Student: The target is an Actinomycetes protein, Activator of Hsp90 ATPase homologue 1/2-like C-terminal domain-containing protein.

Target sequence: MEPDTILEVERQFDVPRSVLFRAFTEPKALAQWFAPDGWHVVPESVELDPKLGGRLRHTKTRDDDPSRIWVVDGLYTEVFYPDVLVTKQRISGIPGIDPAKPVELRVEFTRLGHGKTLLRIVQGPYTSEAAQDYSDGWESILNHLQEYLDATQSVSS

Starting nanobody, numbered sequentially: QVQLVETGGGLVQAGGSLRLSCAASGSVSSILNIGWFRQAPGKEREFVATINWNKNIRYYADSVKGRFTISRDNGKNMVYLQMHSLKPEDTAIYYCAAKDIANTGHLLDFDYWGQGTQVTVSS

Computed backbone of the complex, before any changes:
Amino acid sequence: MEPDTILEVERQFDVPRSVLFRAFTEPKALAQWFAPDGWHVVPESVELDPKLGGRLRHTKTRDDDPSRIWVVDGLYTEVFYPDVLVTKQRISGIPGIDPAKPVELRVEFTRLGHGKTLLRIVQGPYTSEAAQDYSDGWESILNHLQEYLDATQSVSS
Amino acid sequence: QVQLVETGGGLVQAGGSLRLSCAASGSVSSILNIGWFRQAPGKEREFVATINWNKNIRYYADSVKGRFTISRDNGKNMVYLQMHSLKPEDTAIYYCAAKDIANTGHLLDFDYWGQGTQVTVSS
Repeated sequence: MEPDTILEVERQFDVPRSVLFRAFTEPKALAQWFAPDGWHVVPESVELDPKLGGRLRHTKTRDDDPSRIWVVDGLYTEVFYPDVLVTKQRISGIPGIDPAKPVELRVEFTRLGHGKTLLRIVQGPYTSEAAQDYSDGWESILNHLQEYLDATQSVSS
Repeated sequence: QVQLVETGGGLVQAGGSLRLSCAASGSVSSILNIGWFRQAPGKEREFVATINWNKNIRYYADSVKGRFTISRDNGKNMVYLQMHSLKPEDTAIYYCAAKDIANTGHLLDFDYWGQGTQVTVSS
């Protein structure tokens, strides 16, 4: 029997917590980075109401096949600016993921000093196979977040 | 070949804390993931936690989420399991295990095993 598995990914960013929090909570920002390699966010699909009980919804499509649709639909269960975002989500359009089984996504922003932040992603429960696939996805998503920050958080400001 | 030696087991009261250590030696550059499994008397060995050797990616069994933290110190070839809020159900032999980078199998399919260290949680 496959054990229920919780995935945790951490990465440091050279920006304050508020910058990362906004990247996760502003629809125009999230649309620019929040997809793994080979996918992109459909910008008009993004709905973010970051308050307790607020809706979170976004759609991704494959770059080479727009008929491949990945939908996340959920509710915020914790919002503590600029420290924590937690949502309960249902995921559809990904093989091996049952949309009837909700998962939790916890995003934590910890101050490291000197304008730096530790981003911590905790997500699950998944099968161990799905957790591994999602860890690969998160690595590429966070690379895109770094690129977004490089483009929008220049040294001049 | 990778050799793994666990230390840090012992007797602790419920609600207490304990830190397990695993020293890796041999072909440590070939480690993909390293972590912990446990086996209670009369039960099958079960996954606890694993960490990628080179990335900050960790996996936990749902049963230990929020209570256990896995970490590593690659400079010392050490992996640690910090256990908090211990329960009698956590009583088991804890094994350090490592997955070789050449092993393309299931996430929880591990190649090298230590001899284990006993953790006993009294009520």

Tutor: All structures and mutation effects here are computed predictions, not measurements.

Student: What is the net effect of L108F on binding?

Tutor: None is predicted, so the parent stays. In the binder's CDR3, Leu108 rests against target Pro3 and Ser128. Phenylalanine keeps only the Ser128 contact, but another large hydrophobic side chain apparently serves about as well.

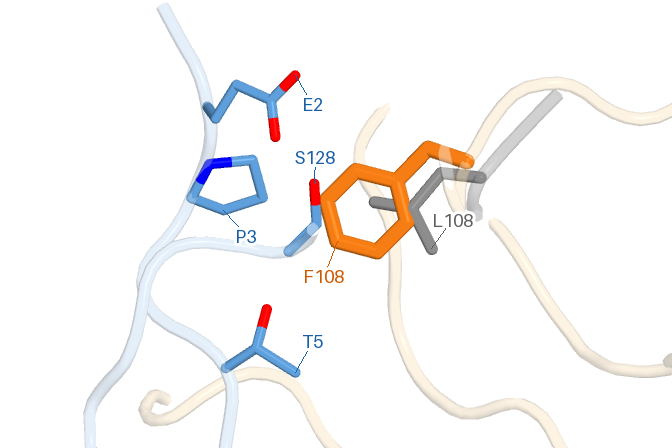
L108F near target Glu2, Pro3, Thr5 and Ser128, with the old side chain gray, the new one orange and target residues blue. These views use one predicted model apiece and draw its polar contacts as dashes; the text follows the consensus of the predictions, so the two can differ.

Student: Where does the Y59Q mutant stand relative to the parent?

Tutor: Far behind in predicted binding. Tyr59, in CDR2, bridges target strand residues Thr5 and Leu7 and helix residues Ala131, Gln132 and Ser135, hydrogen-bonding to the last. The mutant yields no reliable complex, plausibly because glutamine cannot replace the broad ring.

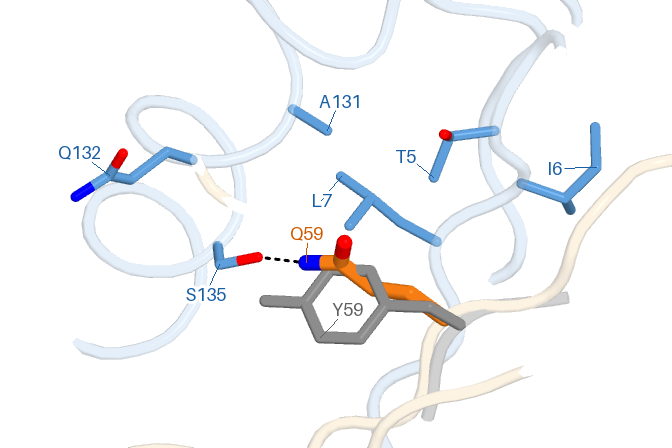
Y59Q with target Thr5, Ile6, Leu7, Ala131, Gln132 and Ser135.

Student: What's L107Y likely to do to binding?

Tutor: Likely diminish it greatly. CDR3's Leu107 lies against Ser128 and Gln132 on the target helix. Tyrosine may be too bulky there, though the model finds no convincing placement to check that against.

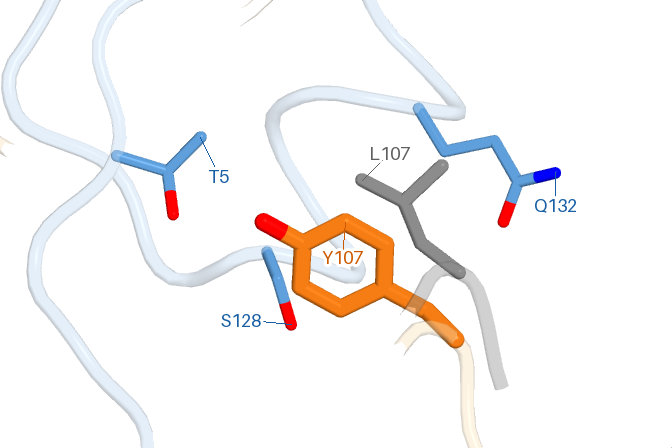
L107Y overlaid on the parent's pose, with target Thr5, Ser128 and Gln132.

Student: Does H106K make the nanobody a weaker binder?

Tutor: No, a stronger one is predicted, and it becomes the parent. His106 in CDR3 hydrogen-bonds to target Glu2 and Ser128. Lysine trades those bonds for packing and a salt bridge with target Glu129. A flexible, dependably positive side chain probably suits this acidic patch.

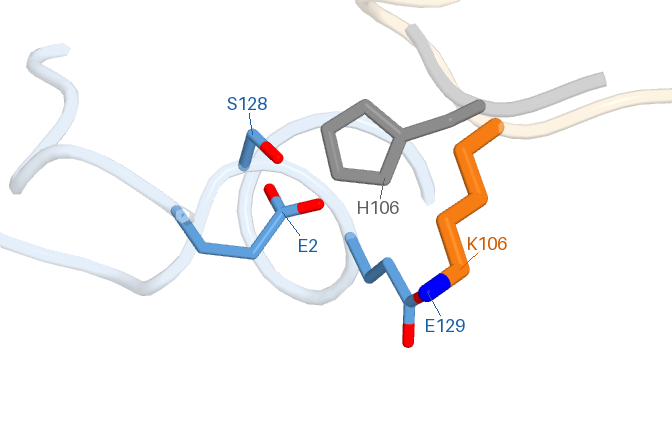
H106K with target Glu2, Ser128 and Glu129.

Student: I'm thinking about G105L. Worth it?

Tutor: Probably not; predicted binding falls sharply, and no dependable pose emerges. The binder's Gly105 makes no consistent target contact, so contacts don't explain this. CDR3 may need glycine's backbone freedom or small size to position the residues that follow.

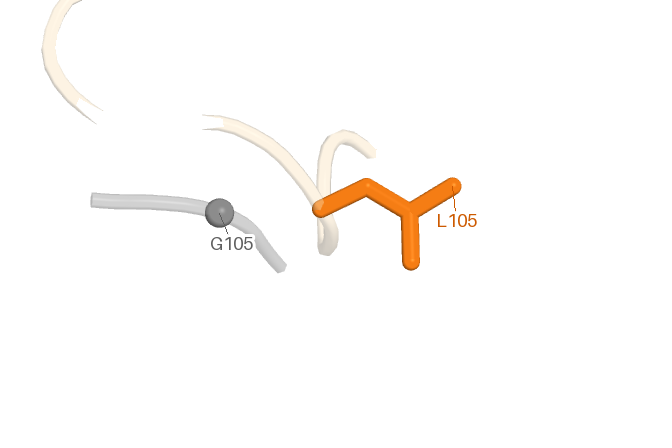
G105L overlaid on the parent's pose, with no target residue close enough to draw.

Student: What is the net effect of R58L?

Tutor: A large predicted loss, with no credible docking. CDR2's Arg58 packs against target Glu8, pairs with it backbone to backbone, and forms a salt bridge with Glu10. Leucine could in principle keep the backbone bond, so the missing positive charge is the likelier cause.

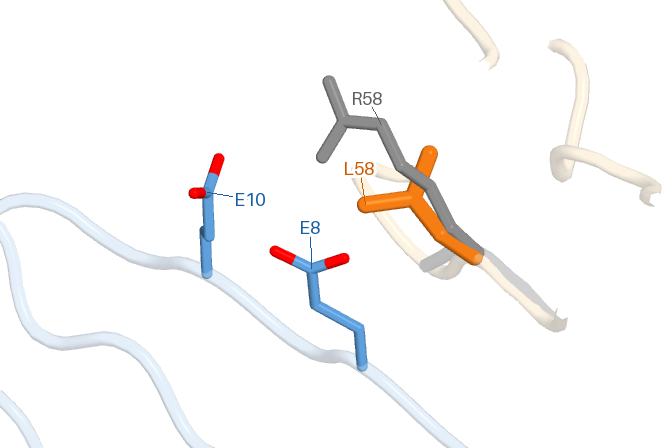
R58L overlaid on the parent's pose, with target Glu8 and Glu10.

Student: Where does L107Y stand now that the parent carries Lys106?

Tutor: Far behind again in the predictions, still without a reliable complex. Lysine next door doesn't appear to help tyrosine take leucine's place against target Ser128 and Gln132.

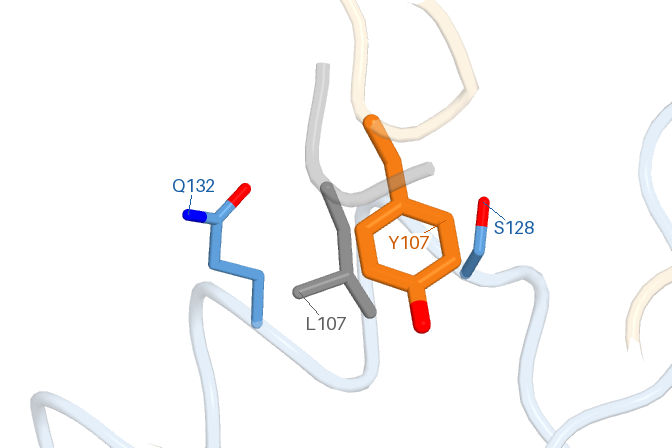
L107Y overlaid on the parent's pose, with target Ser128 and Gln132.

Student: What's Y59D likely to do?

Tutor: Likely cut binding severely; the model cannot place this mutant with confidence. Aspartate is too short to span strand and helix as tyrosine does, and it would put a charge beside the target's nonpolar Leu7 and Ala131, which is probably costly.

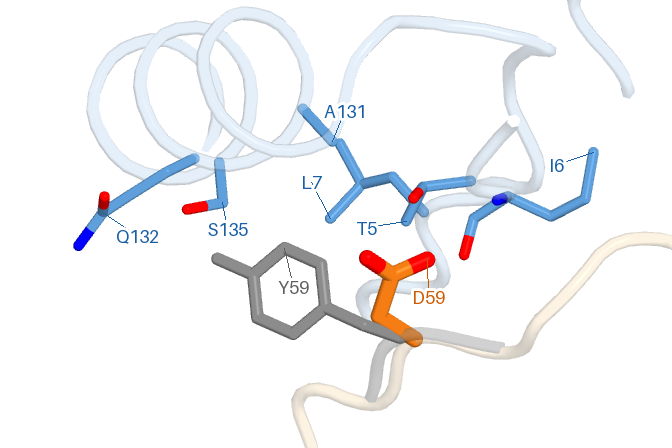
Y59D overlaid on the parent's pose, with target Thr5, Ile6, Leu7, Ala131, Gln132 and Ser135.

Student: Does L108P weaken binding?

Tutor: Yes, it is predicted to be much weaker. Proline loses leucine's contact with target Pro3 and only grazes Ser128. The binder's framework residue Phe47 also leaves Pro3. Proline's short reach, and perhaps its constrained backbone, seems to loosen this end of the interface.

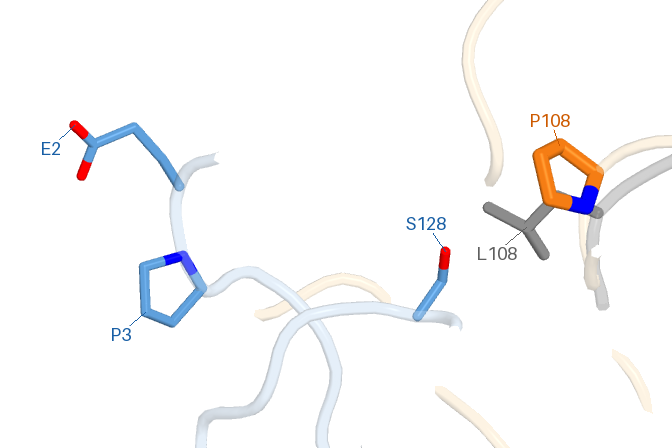
L108P with target Glu2, Pro3 and Ser128.

Student: Is L107T worth it?

Tutor: Probably not; a steep drop in binding is predicted, with no trustworthy pose. Threonine is shorter and more polar than leucine and may cover target Ser128 and Gln132 poorly. Going smaller works no better than going larger.

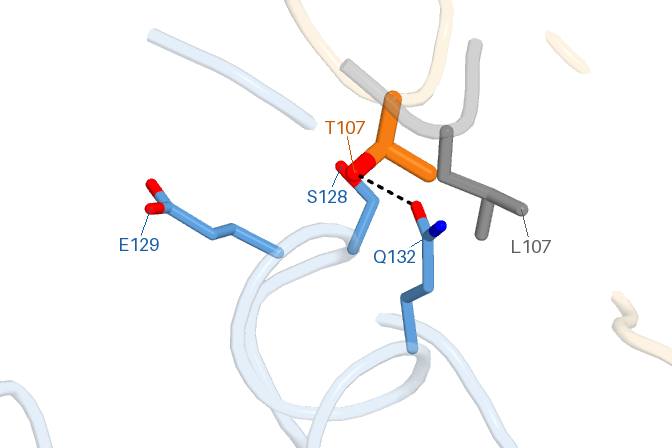
L107T overlaid on the parent's pose, with target Ser128, Glu129 and Gln132.

Student: What is the net effect of R58K?

Tutor: Essentially none is predicted, so the parent keeps arginine. Lysine preserves the backbone bond and packing with target Glu8, while the salt bridge moves from Glu10 to Glu8. The binder's Leu107 also gains a backbone hydrogen bond to target Glu129. Set beside R58L, this suggests that positive charge matters more than which glutamate it meets.

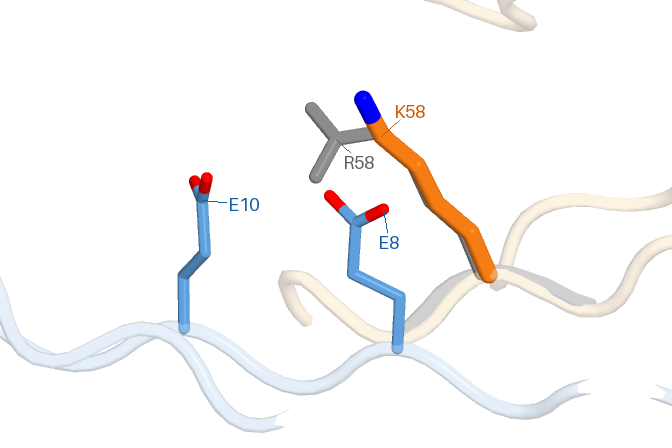
R58K with target Glu8 and Glu10.

Student: Where does the L32E mutant stand?

Tutor: Far ahead in predicted binding, and it becomes the parent. Leu32, in CDR1, has no persistent target contact, and glutamate merely brushes target Gln132. That hardly explains so large a gain. An effect on the binder's own loops is possible, but speculative.

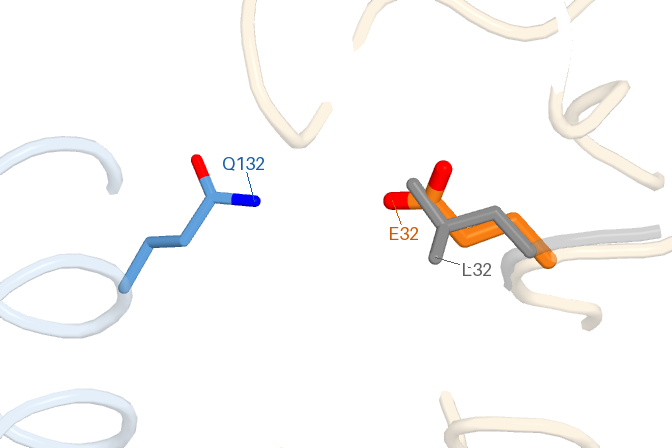
L32E with target Gln132.

Student: What's L107E likely to do?

Tutor: Likely reduce binding a great deal. Glutamate still lies against target Ser128 and Gln132 and now packs against Glu129, but the backbone hydrogen bond that Leu107 makes to Glu129 disappears. The binder's Lys106 loses its Glu129 packing and the salt bridge it makes with target Glu2 in this parent, and Leu108 leaves target Pro3. A new hydrogen bond from binder Tyr59 to Gln132 doesn't compensate. Negative charge beside Glu129 may unsettle the loop.

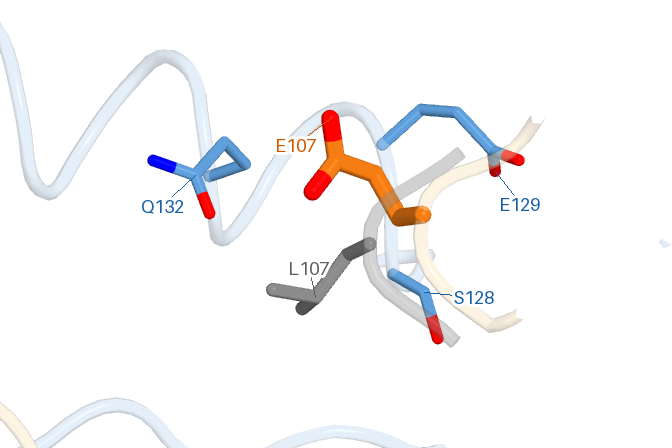
L107E with target Ser128, Glu129 and Gln132.

Student: Does L108V make it a weaker binder?

Tutor: Yes, weaker in the predictions. Valine is hydrophobic but shorter, and only skims target Pro3 and Ser128. The binder's Ile57 also loses contact with target Ser135, as does Lys106 with Glu129. Reach seems to matter alongside hydrophobicity.

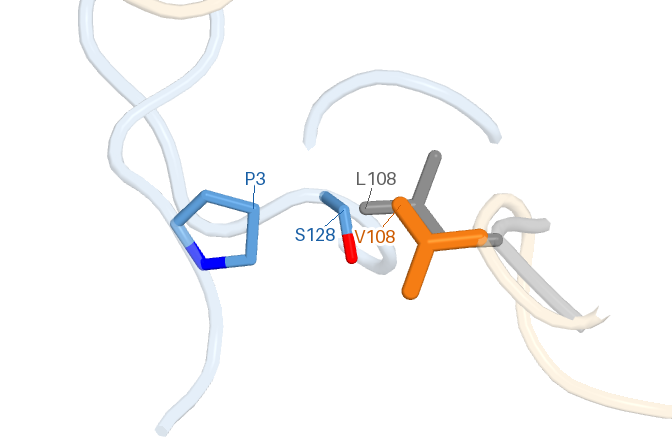
L108V with target Pro3 and Ser128.

Student: And L108G, worth it?

Tutor: Probably not; binding is predicted to fall a long way. Without a side chain, position 108 has no lasting hold on target Pro3 or Ser128, and binder Lys106 loses both Glu2 and Glu129, although Leu107 gains a backbone hydrogen bond to target Gln132. Leucine at 108 may steady the loop as well as touch the target.

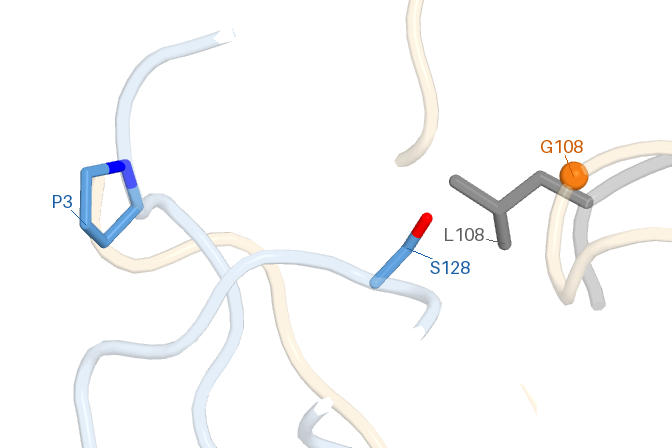
L108G with target Pro3 and Ser128.

Student: What is the net effect of Y59I?

Tutor: A predicted loss, though milder than with glutamine or aspartate. Isoleucine keeps target Thr5, Leu7 and Ala131 but gives up Gln132 and Ser135, including the hydrogen bond. Binder Phe47 gains contact with Thr5, while Lys106 loses both its glutamate partners. Hydrophobic packing apparently does only part of tyrosine's job.

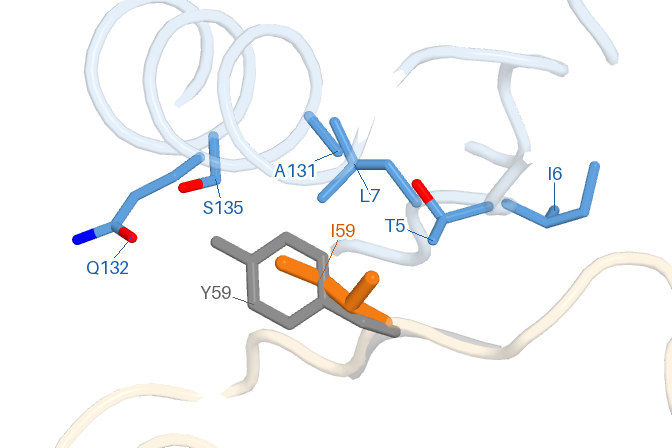
Y59I with target Thr5, Ile6, Leu7, Ala131, Gln132 and Ser135.

Student: Which design comes out best overall?

Tutor: The one carrying H106K and L32E, with a confidently modelled interface and predicted binding far above the start.

Its sequence: QVQLVETGGGLVQAGGSLRLSCAASGSVSSIENIGWFRQAPGKEREFVATINWNKNIRYYADSVKGRFTISRDNGKNMVYLQMHSLKPEDTAIYYCAAKDIANTGKLLDFDYWGQGTQVTVSS

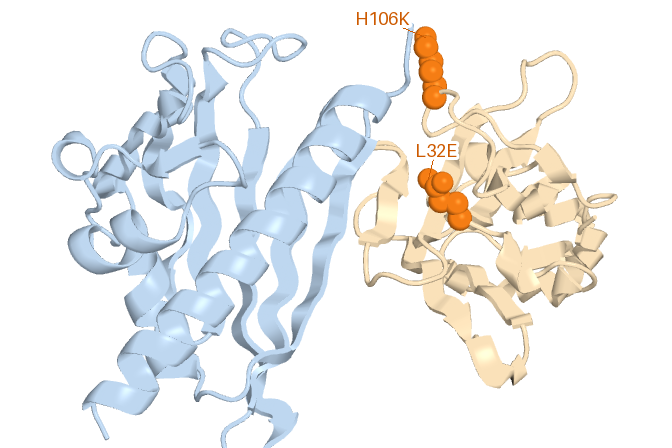
The final complex, with the target pale blue, the binder pale orange and the side chains that differ from the start as orange spheres.

Student: So what does this target want from a binder?

Tutor: The predictions favor a binder that pairs with its strand and also covers the nearby helix. Binder Asn56, Arg58, Tyr60 and Asp62 form backbone hydrogen bonds with target Glu10, Glu8, Ile6 and Asp4. Binder Ile57 adds packing and Lys65 a salt bridge to target Glu104, though neither is varied here.

The favored side chains are tyrosine at 59 to span strand and helix, arginine or lysine at 58 and lysine at 106 to meet the glutamates, leucine at 107, and leucine or phenylalanine at 108. Glycine at 105 and glutamate at 32 are favored too, for reasons the contacts leave open. The predictions discourage removing the charge at 58, shrinking 59 or 108, putting leucine at 105, and replacing Leu107 with a bulkier, smaller polar or acidic residue.